Side-chain changes in a minibinder against deoxyhypusine hydroxylase

The target was an ecdysozoan deoxyhypusine hydroxylase, the enzyme that completes the hypusine modification of translation factor eIF5A.

Target sequence: MTFTSEEIDKFGAALNDVKNPLKARFRALFILRNIGCDRSVEWIGECLNDESALLKHELAYCLGQMQNPSAIPTLVKTLEDEKQEPMVRHEAGEALGAIADPSVKPILEKYAKDSCPEVAETCQIALERVEWVEKSGEKTNSPYDSVDPTPSASTSDVKELAATLVDSSKTLFDRYRAMFSLRNLNTDESIKALAQGLYCEDSALFRHEVAYVLGQVQSPVAIQELKDRLLLPSENCMVRHECAEALGAIATEECTNILKEYVNDEERVVRESCEVALDMAEYENSDDLQYAKV

The site included a hydrophobic patch formed by target F3, F11, F30 and I31 with the C-terminal Y283, L289, Y291 and A292. It also took in more polar surface, including target loops around Y144 and Q218 and the acidic E242, E245 and E284.

Starting binder, 86 residues: MNILNKPTRPGTRRLIEEYREEEDREEKRRILKLIIDHVAWRAVLQGEEAKREARRELKREFPEFRDEIDDLLDDAFEEVERLIRE

Backbone model:
């Protein structure tokens, strides 16, 4: 199916209309991302001035997942904007790594020294990804249809992977490699080990990535660990929002009940994540194409 | 965010696991239709080459229903295309 410029512009306008419900805006974003053309990139980029940090970080994530180099100027501008929210800036850095064009290495090197830990850590991982892609020639290695920030590890030994995951003396890149290997193994043992990463206090970025990966797996084994981080008002909002979304992806009755407790949270990004996660859980439990209706 | 990658379902991975655990042919077919719906969404949005790849992949992964996959997938493509244009 080939989309006309007018059709793409309808989706772009829907994404950019602040009067639309957030779920409808996310729906338009999903369509534009999967079309993946330069016009989609333009429409997504125009939305980066929105009031919602949750939406903006998803815009940057999608630009990275599209792997369209025309997004690079927009992502660089977002990463450089010190007034932009840290979760949006970090996502722009990760998106540059996902595109993995060698031209982004200087900007990633610069922002690997950013004063915001999440931005600095993301750019260090993204720089290592760009270097890895140059050596391996592969940009994608995920069974989950995502462009991951790191390749999986060379071992499949759950005990070795679990030890690396929680070892703060290892680089974040190596710990991420263990994380994605535990995801890919997808046994109760490997997912239990993976979920322990939610308790690593040394990096909020790391904890948020564990939550993201647990959402991809959709295993009920990890519900308690996700709940433990979501319920803490003192936890970084990047982690809390990702835990909410992971619970929505798992979509059990228990997950839905947990999410309902936080739909009125003080943090906007947590409230919006719970709203989106509850919508996702309803859809995950239905037999029809509810998200297909705009 | 996981919701953006999966417009319709528990992950395709979970659906594939349910398919493999199921013994009843009618229930297997129902689960396969859910998998096909998920695949069709992405393929329609990505274009004709993605639709051809989805067809080849589904036939390879679900040989029990190889003779039915063309019809199931074509029906899903038509429904998705209709819903997008509404």
């Amino acid at each position: 199916m080939t989309f006309t410029s007018e059709e793409i512009d309808k989706f772009g306008a829907a994404l950019n209309d602040v009067k639309n419900p957030l779920k409808a805006r996310f729906r338009a974003l999903f369509i534009l991302r999967n079309i993946g053309c330069d016009r989609s990139v333009e429409w997504i980029g125009e939305c980066l001035n929105d009031e919602s940090a949750l939406l903006k970080h998803e815009l940057a994530y999608c630009l990275g997942q599209m792997q369209n180099p025309s997004a690079i100027p927009t992502l660089v501008k977002t990463l450089e904007d010190e007034k932009q929210e840290p979760m949006v800036r970090h996502e722009a850095g990760e998106a540059l790594g996902a595109i993995a064009d060698p031209s982004v290495k200087p900007i990633l090197e610069k922002y690997a020294k950013d004063s915001c830990p999440e931005v600095a850590e993301t750019c260090q991982i993204a720089l290592e990804r760009v270097e890895w892609v140059e050596k391996s020639g592969e940009k994608t290695n995920s069974p989950y249809d995502s462009v991951d920030p790191t390749p999986s590890a060379s071992t499949s030994d759950v005990k070795e992977l679990a030890a690396t995951l929680v070892d703060s003396s290892k680089t974040l890149f190596d710990r991420y490699r263990a994380m994605f290997s535990l995801r890919n193994l997808n046994t109760d043992e490997s997912i239990k080990a993976l979920a322990q990463g939610l308790y690593c206090e040394d990096s909020a970025l790391f904890r948020h990535e564990v939550a993201y990966v647990l959402g991809q797996v959709q295993s009920p084994v990890a519900i308690q660990e996700l709940k433990d981080r979501l319920l803490l008002p003192s936890e970084n909002c990047m982690v809390r929002h990702e835990c909410a979304e992971a619970l929505g992806a798992i979509a059990t009755e228990e997950c839905t009940n947990i999410l309902k407790e936080y739909v009125n949270d003080e943090e906007r990004v947590v409230r919006e994540s719970c709203e989106v996660a509850l919508d996702m859980a309803e859809y995950e439990n239905s037999d029809d194409l509810q998200y297909a209706k705009v | 965010m996981n919701i953006l990658n999966k417009p319709t379902r528990p992950g395709t991975r979970r659906l594939i696991e349910e398919y493999r655990e199921e013994e009843d042919r009618e229930e297997k077919r129902r689960i396969l239709k859910l998998i096909i719906d998920h695949v069709a969404w992405r393929a329609v949005l990505q274009g004709e080459e993605a639709k051809r790849e989805a067809r080849r992949e589904l036939k390879r992964e679900f040989p029990e229903f190889r003779d039915e996959i063309d019809d199931l997938l074509d029906d899903a493509f038509e429904e998705v295309e209709r819903l997008i244009r509404e």

The binder met this site with its N-terminal loop and mainly helices 1, 2 and 4. All structures and binding effects described here were computed, and none was measured in a laboratory. Each variant was made from, and compared with, the best design so far.

1. Under A50G, predicted affinity for the target went down. Binder A50, in helix 3, had no stable target contact, and the glycine variant could not be placed reliably. Glycine may have destabilized the helix, but the contacts offered no explanation. Alanine stayed.

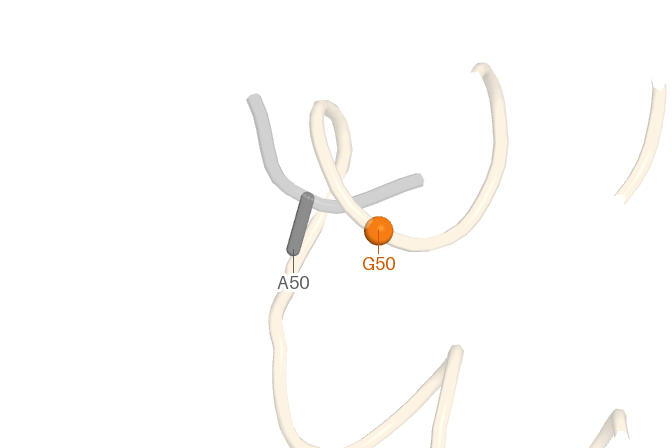
A50G, with no target residue near enough to draw; close-ups show the old side chain in gray, the new one in orange and target residues in blue. Here and below, any dashes link polar atoms that lie close in one sampled model; the text follows the consensus of the predictions, so the two can differ.

2. For the modelled complex, L34R/W41L was a strongly affinity-enhancing change. In helix 2, binder L34 had rested against target D287, whereas arginine hydrogen-bonded to the backbone of target E284 and S286. Binder W41 had lain against target L289 and A292, while the smaller leucine reached F30, Y291 and A292. The binder shifted, gaining hydrogen bonds to target N34 and K10 and losing some contacts from its own N-terminus. Leucine may have fitted the aromatic patch better, though this variant alone could not separate the mutations. Both were carried forward.

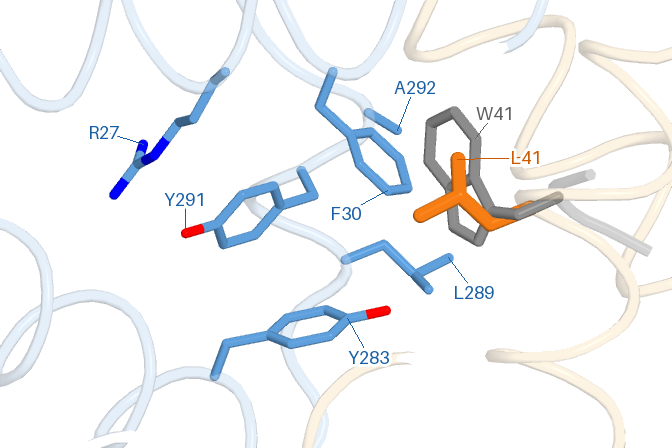
W41L with target R27, F30, Y283, L289, Y291 and A292.

3. Binding after E17R was predicted to improve. The glutamate in binder helix 1 had no lasting partner, but arginine hydrogen-bonded to the backbone of target V217 and Q218 and leaned on S219. A long hydrogen-bond donor suits exposed backbone carbonyls, which probably explained the gain. The mutation was kept.

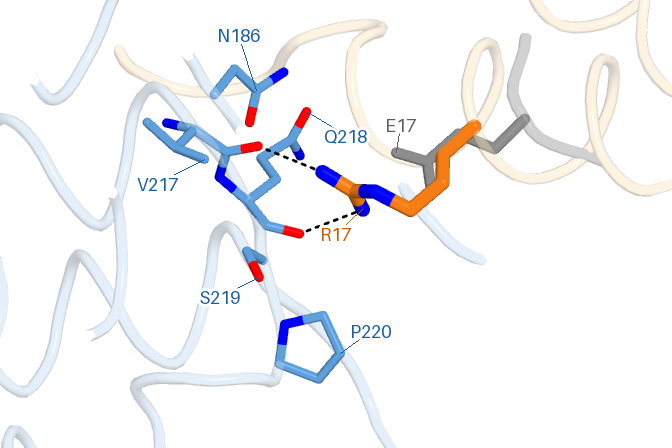
E17R with target N186, V217, Q218, S219 and P220.

4. With R9G/Q46N/G47W, computed affinity fell sharply. Binder R9, in the N-terminal loop, had formed salt bridges with target E58, E242 and E245, all of which glycine gave up. Shortening binder Q46 removed its hydrogen bond to target N34, the new loop tryptophan touched target M1, and the pose shifted. Lost charge pairing was a plausible cause, but it was not isolated. None of these was retained.

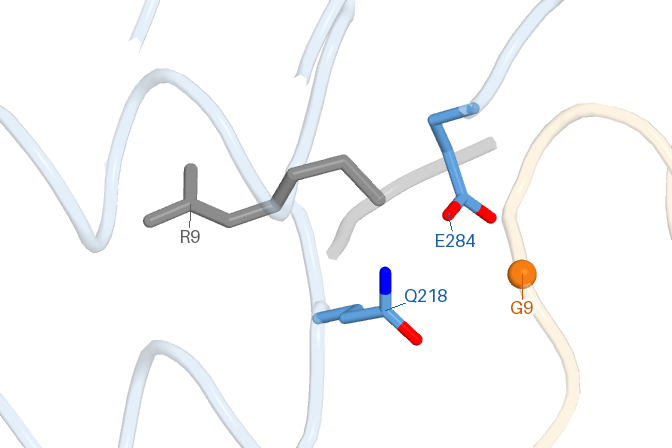
R9G with target Q218 and E284, the old binder overlaid on the new pose.

5. R34L was an affinity-neutral change in the model. Leucine lost the hydrogen bonds to the backbone of target Y283 and S286 but still contacted D287. Since this reversal made little difference, W41L probably supplied most of the gain in variant 2. The best design so far kept R34.

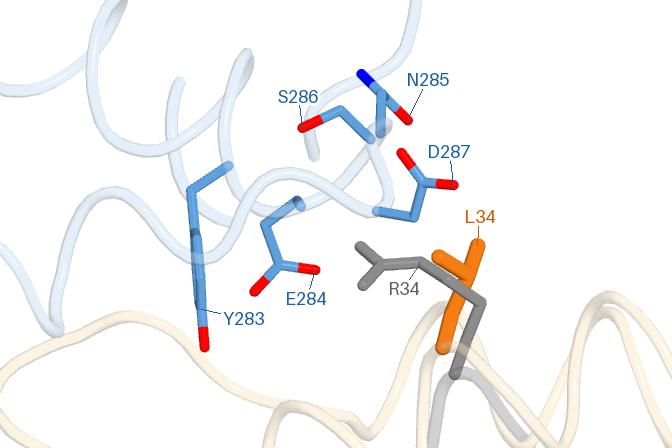
R34L with target Y283 through D287.

6. Predicted binding after D37N/R42L/I84L improved. In helix 2, binder D37 had only grazed target L289, while asparagine packed against it and hydrogen-bonded to the D287 backbone. Binder position 42 went from brushing target N34 to packing against F30 and N34. In helix 4, leucine at 84 kept the contacts with target F3, F11 and A292 and added I31. Fuller hydrophobic coverage and less negative charge near target D287 could both have helped. All three were carried forward.

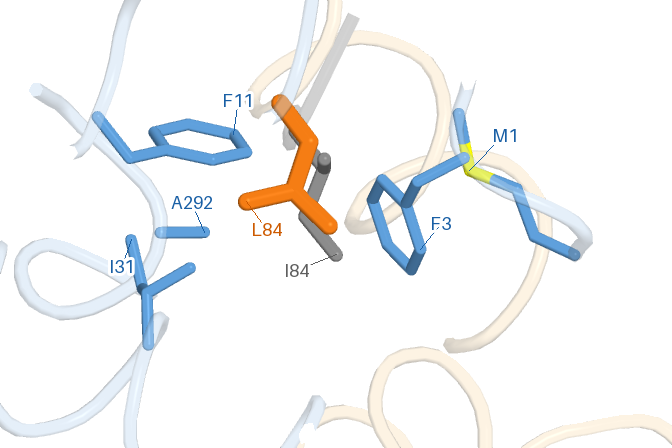
I84L with target M1, F3, F11, I31 and A292.

7. Under H38N, modelled affinity dropped. Binder H38, in helix 2, had touched target F30 and Y283 and hydrogen-bonded to the latter. Asparagine preserved that bond but lost target F30, suggesting that the ring's packing mattered beyond its polarity. Histidine stayed.

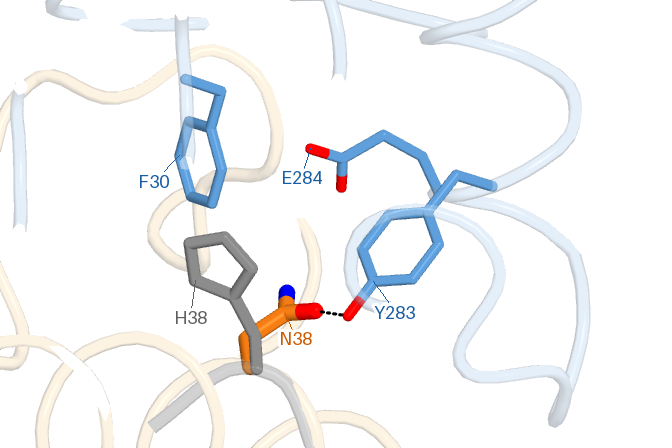
H38N with target F30, Y283 and E284.

8. The P10F/V80A variant was predicted to be affinity-neutral. Binder loop residue P10 had nestled among target F30, M280, Y283, E284 and Y291, whereas phenylalanine only skimmed E284. Alanine at binder position 80 nearly lost target L289. Binder R9 regained a salt bridge to target E58, but the contacts did not really explain why so much packing was dispensable. The variant was set aside.

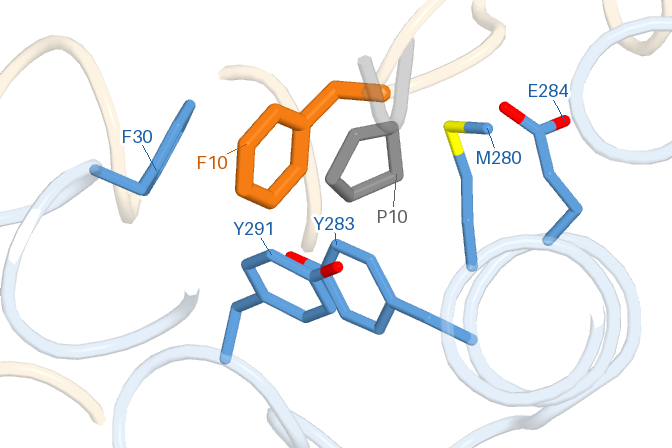
P10F with target F30, M280, Y283, E284 and Y291.

9. Binding after R34N/V44W was computed to be weaker. Binder position 34 exchanged a salt bridge with target D287 for packing there and hydrogen bonds to the E284 and S286 backbone. Further along helix 2, valine had touched target M1, while tryptophan met F3. Binder R14 also lost its salt bridge to target E284. Either the lost charge pairs or the added bulk could have been responsible, and neither mutation was kept.

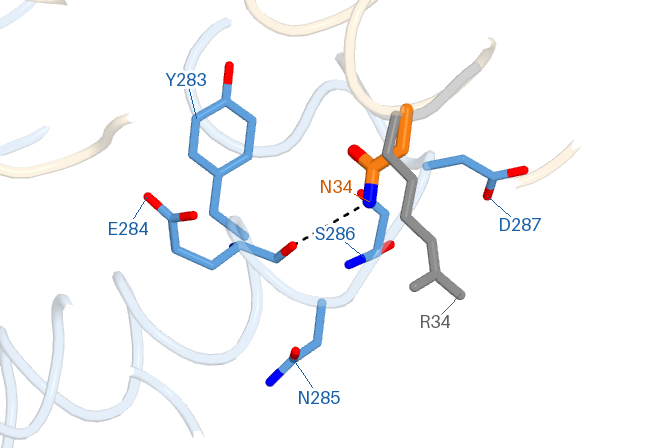
R34N with target Y283 through D287.

10. Under R34L/E86S, predicted affinity went up. Leucine replaced the salt bridge to target D287 with packing along N285, S286 and D287. At the binder's C-terminus, glutamate had hardly reached target K10, while serine engaged it through a backbone hydrogen bond. The earlier neutral result for R34L pointed toward E86S, although the surrounding binder had changed since then. Both were carried forward.

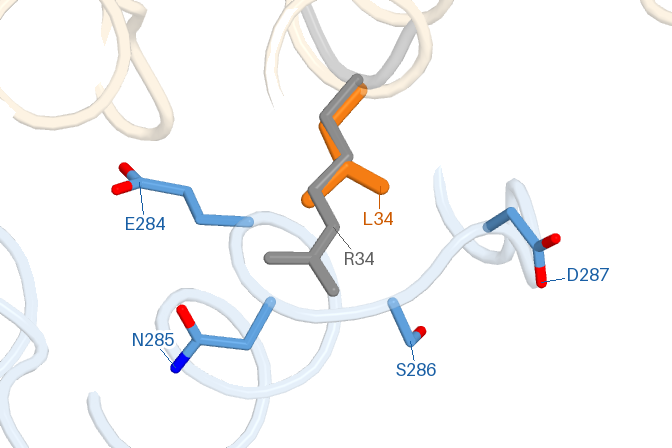
R34L with target E284, N285, S286 and D287.

11. In the modelled complex, H38Y/L45Y was a strongly affinity-reducing change. Tyrosine at binder position 38 still touched target Y283 but lost the hydrogen bond to it and the contact with F30. Binder L45 had spanned target F3, F30, I31, N34 and I35; tyrosine lost I35 and added a hydrogen bond to the Y291 backbone. This face of helix 2 may have lacked room for two larger rings. Both were discarded.

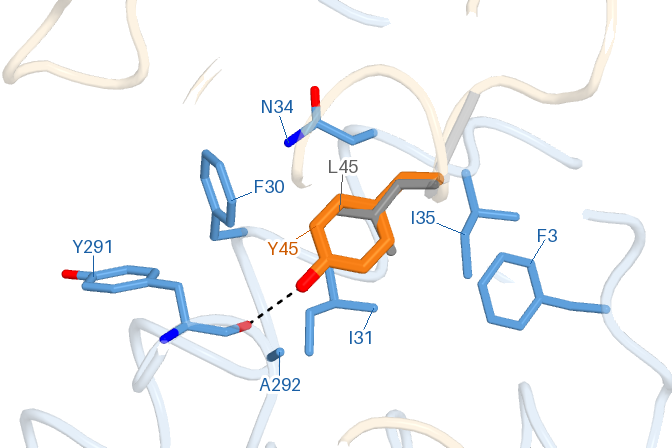
L45Y with target F3, F30, I31, N34, I35, Y291 and A292.

12. Expected binding after R14L/L41Y was greatly reduced. Binder R14, in helix 1, had made a salt bridge with target E284 and hydrogen bonds to N285 and the I250 backbone, none of which leucine could supply. Tyrosine at binder position 41 kept target Y291 and A292 but lost F30 and Y283. A polar anchor and a hydrophobic one were disturbed together, so their shares were unclear. The best design so far stood.

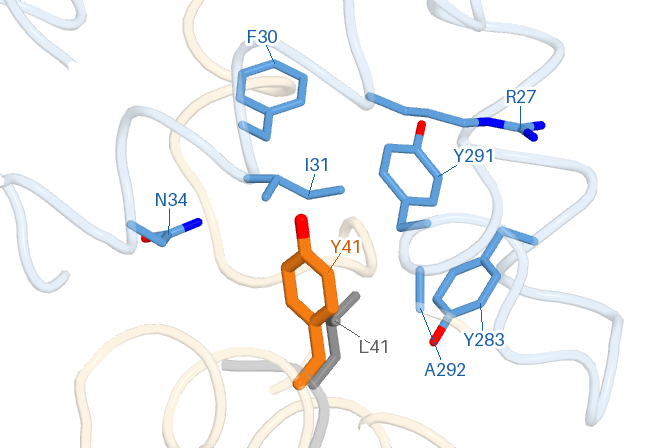
L41Y with nearby target residues including F30, Y283, Y291 and A292.

13. With R17P/L83M, computed affinity went down steeply. Proline removed the hydrogen bond from binder R17 to the target Q218 backbone and probably strained helix 1, since it has no amide hydrogen to donate. In helix 4, methionine kept leucine's contacts with target L289 and K293 but lost A292. Either could have contributed, and neither was kept.

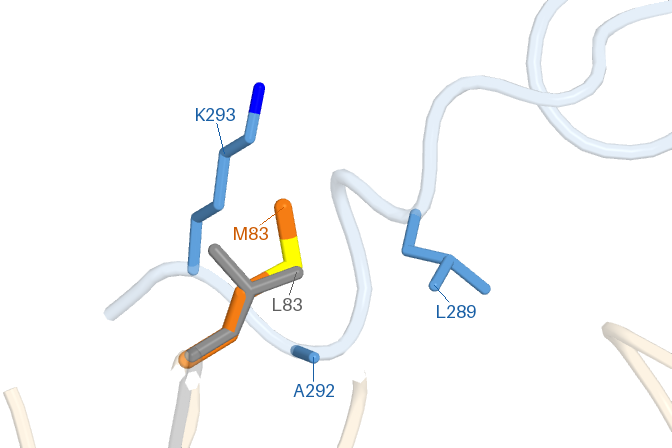
L83M with target L289, A292 and K293.

14. K6Y/E79F was predicted to be an affinity-reducing change. Binder loop position 6 swapped a glancing contact with target D145 for one with Y144, and position 79 in helix 4 lay against target L289 both before and after. The rings apparently added little, while binder R13 lost its hydrogen bond to the target P143 backbone. The variant was dropped.

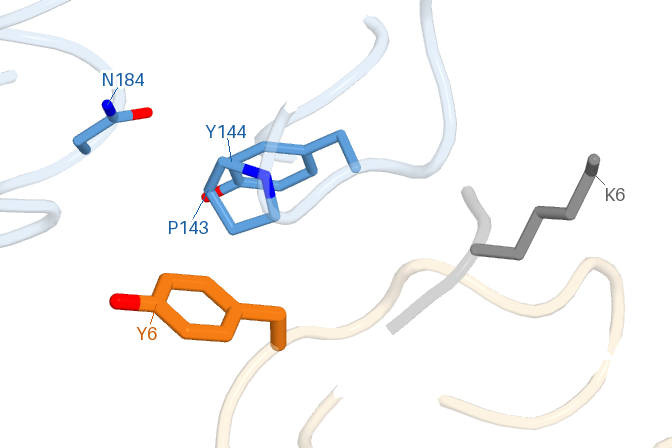
K6Y with target P143, Y144 and N184, the old binder overlaid on the new pose.

15. Modelled binding after P7S/R85G was essentially unchanged. Binder P7 had rested on target D145 and S146, whereas serine made a main-chain hydrogen bond with Y144 and another hydrogen bond to Q216. Glycine at binder position 85 gave up the salt bridge to target E7 and the contact with M1. Gains in the loop may have offset losses in helix 4. Neither mutation was adopted.

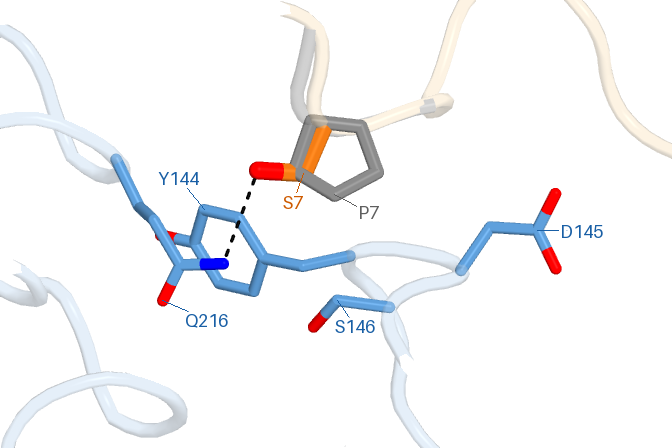
P7S with target Y144, D145, S146 and Q216.

16. Under R85K, predicted affinity held steady. Lysine reproduced arginine's salt bridge with target E7 and its packing against M1, so either long, positive side chain seemed adequate at the end of helix 4. Arginine stayed.

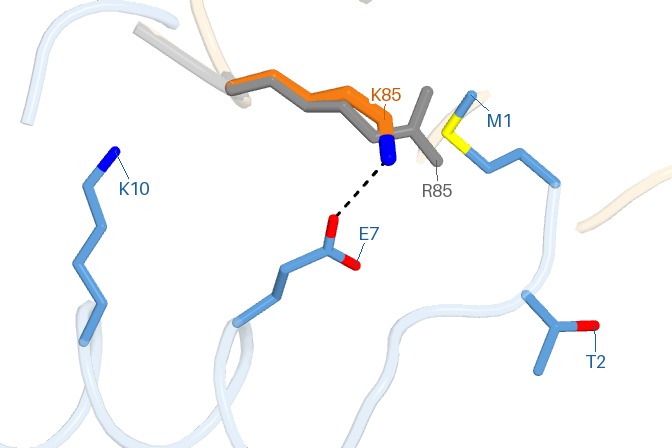
R85K with target M1, T2, E7 and K10.

17. For the computed complex, L34S/L84I was a strongly affinity-reducing change. Serine made only faint contact with target S286 and D287, where leucine had packed along the backbone stretch from N285. Isoleucine, which branches closer to the main chain than leucine, kept target F3, F11 and A292 but missed I31. Binder R14 also lost its salt bridge to target E284, and binder H38 its hydrogen bond to target Y283. Looser packing at either position may have been to blame, and both mutations were rejected.

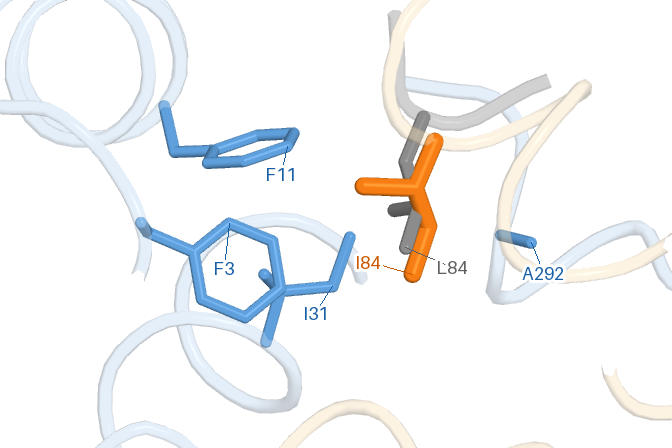
L84I with target F3, F11, I31 and A292.

The best design overall was variant 10, which had a confidently modelled interface and was predicted to bind far better than the start. It carried E17R/D37N/W41L/R42L/I84L/E86S, with position 34 back at its original leucine.

Final sequence: MNILNKPTRPGTRRLIREYREEEDREEKRRILKLIINHVALLAVLQGEEAKREARRELKREFPEFRDEIDDLLDDAFEEVERLLRS

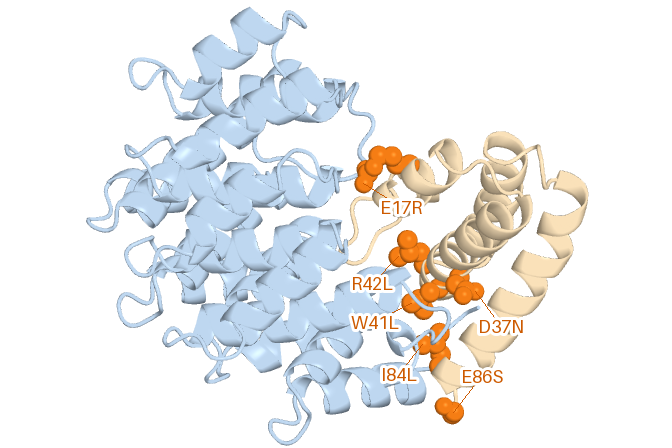
The final complex, with the target in pale blue, the binder in pale orange and side chains that differ from the start as orange spheres.

Taken together, the predictions favored leucines at binder positions 41, 42, 45, 83 and 84 against the hydrophobic patch around target F3, F30, I31 and A292, with binder H38 bridging target F30 and Y283. On the polar side they favored arginines at binder positions 9, 14 and 17, facing target E242 and E245, E284, and the Q218 backbone respectively. Binder N37 and S86 came with predicted gains, position 34 accepted leucine or arginine, and position 85 accepted arginine or lysine.

The predictions went against variants that put bulky aromatics at binder positions 38, 41, 44 or 45, removed the anchoring arginines, shrank residue 34 or 38, or placed proline at 17 or glycine at 50 within a helix. Many of those mutations came in groups, so the clearest single-position preferences were for arginine over glutamate at 17, histidine over asparagine at 38 and alanine over glycine at 50.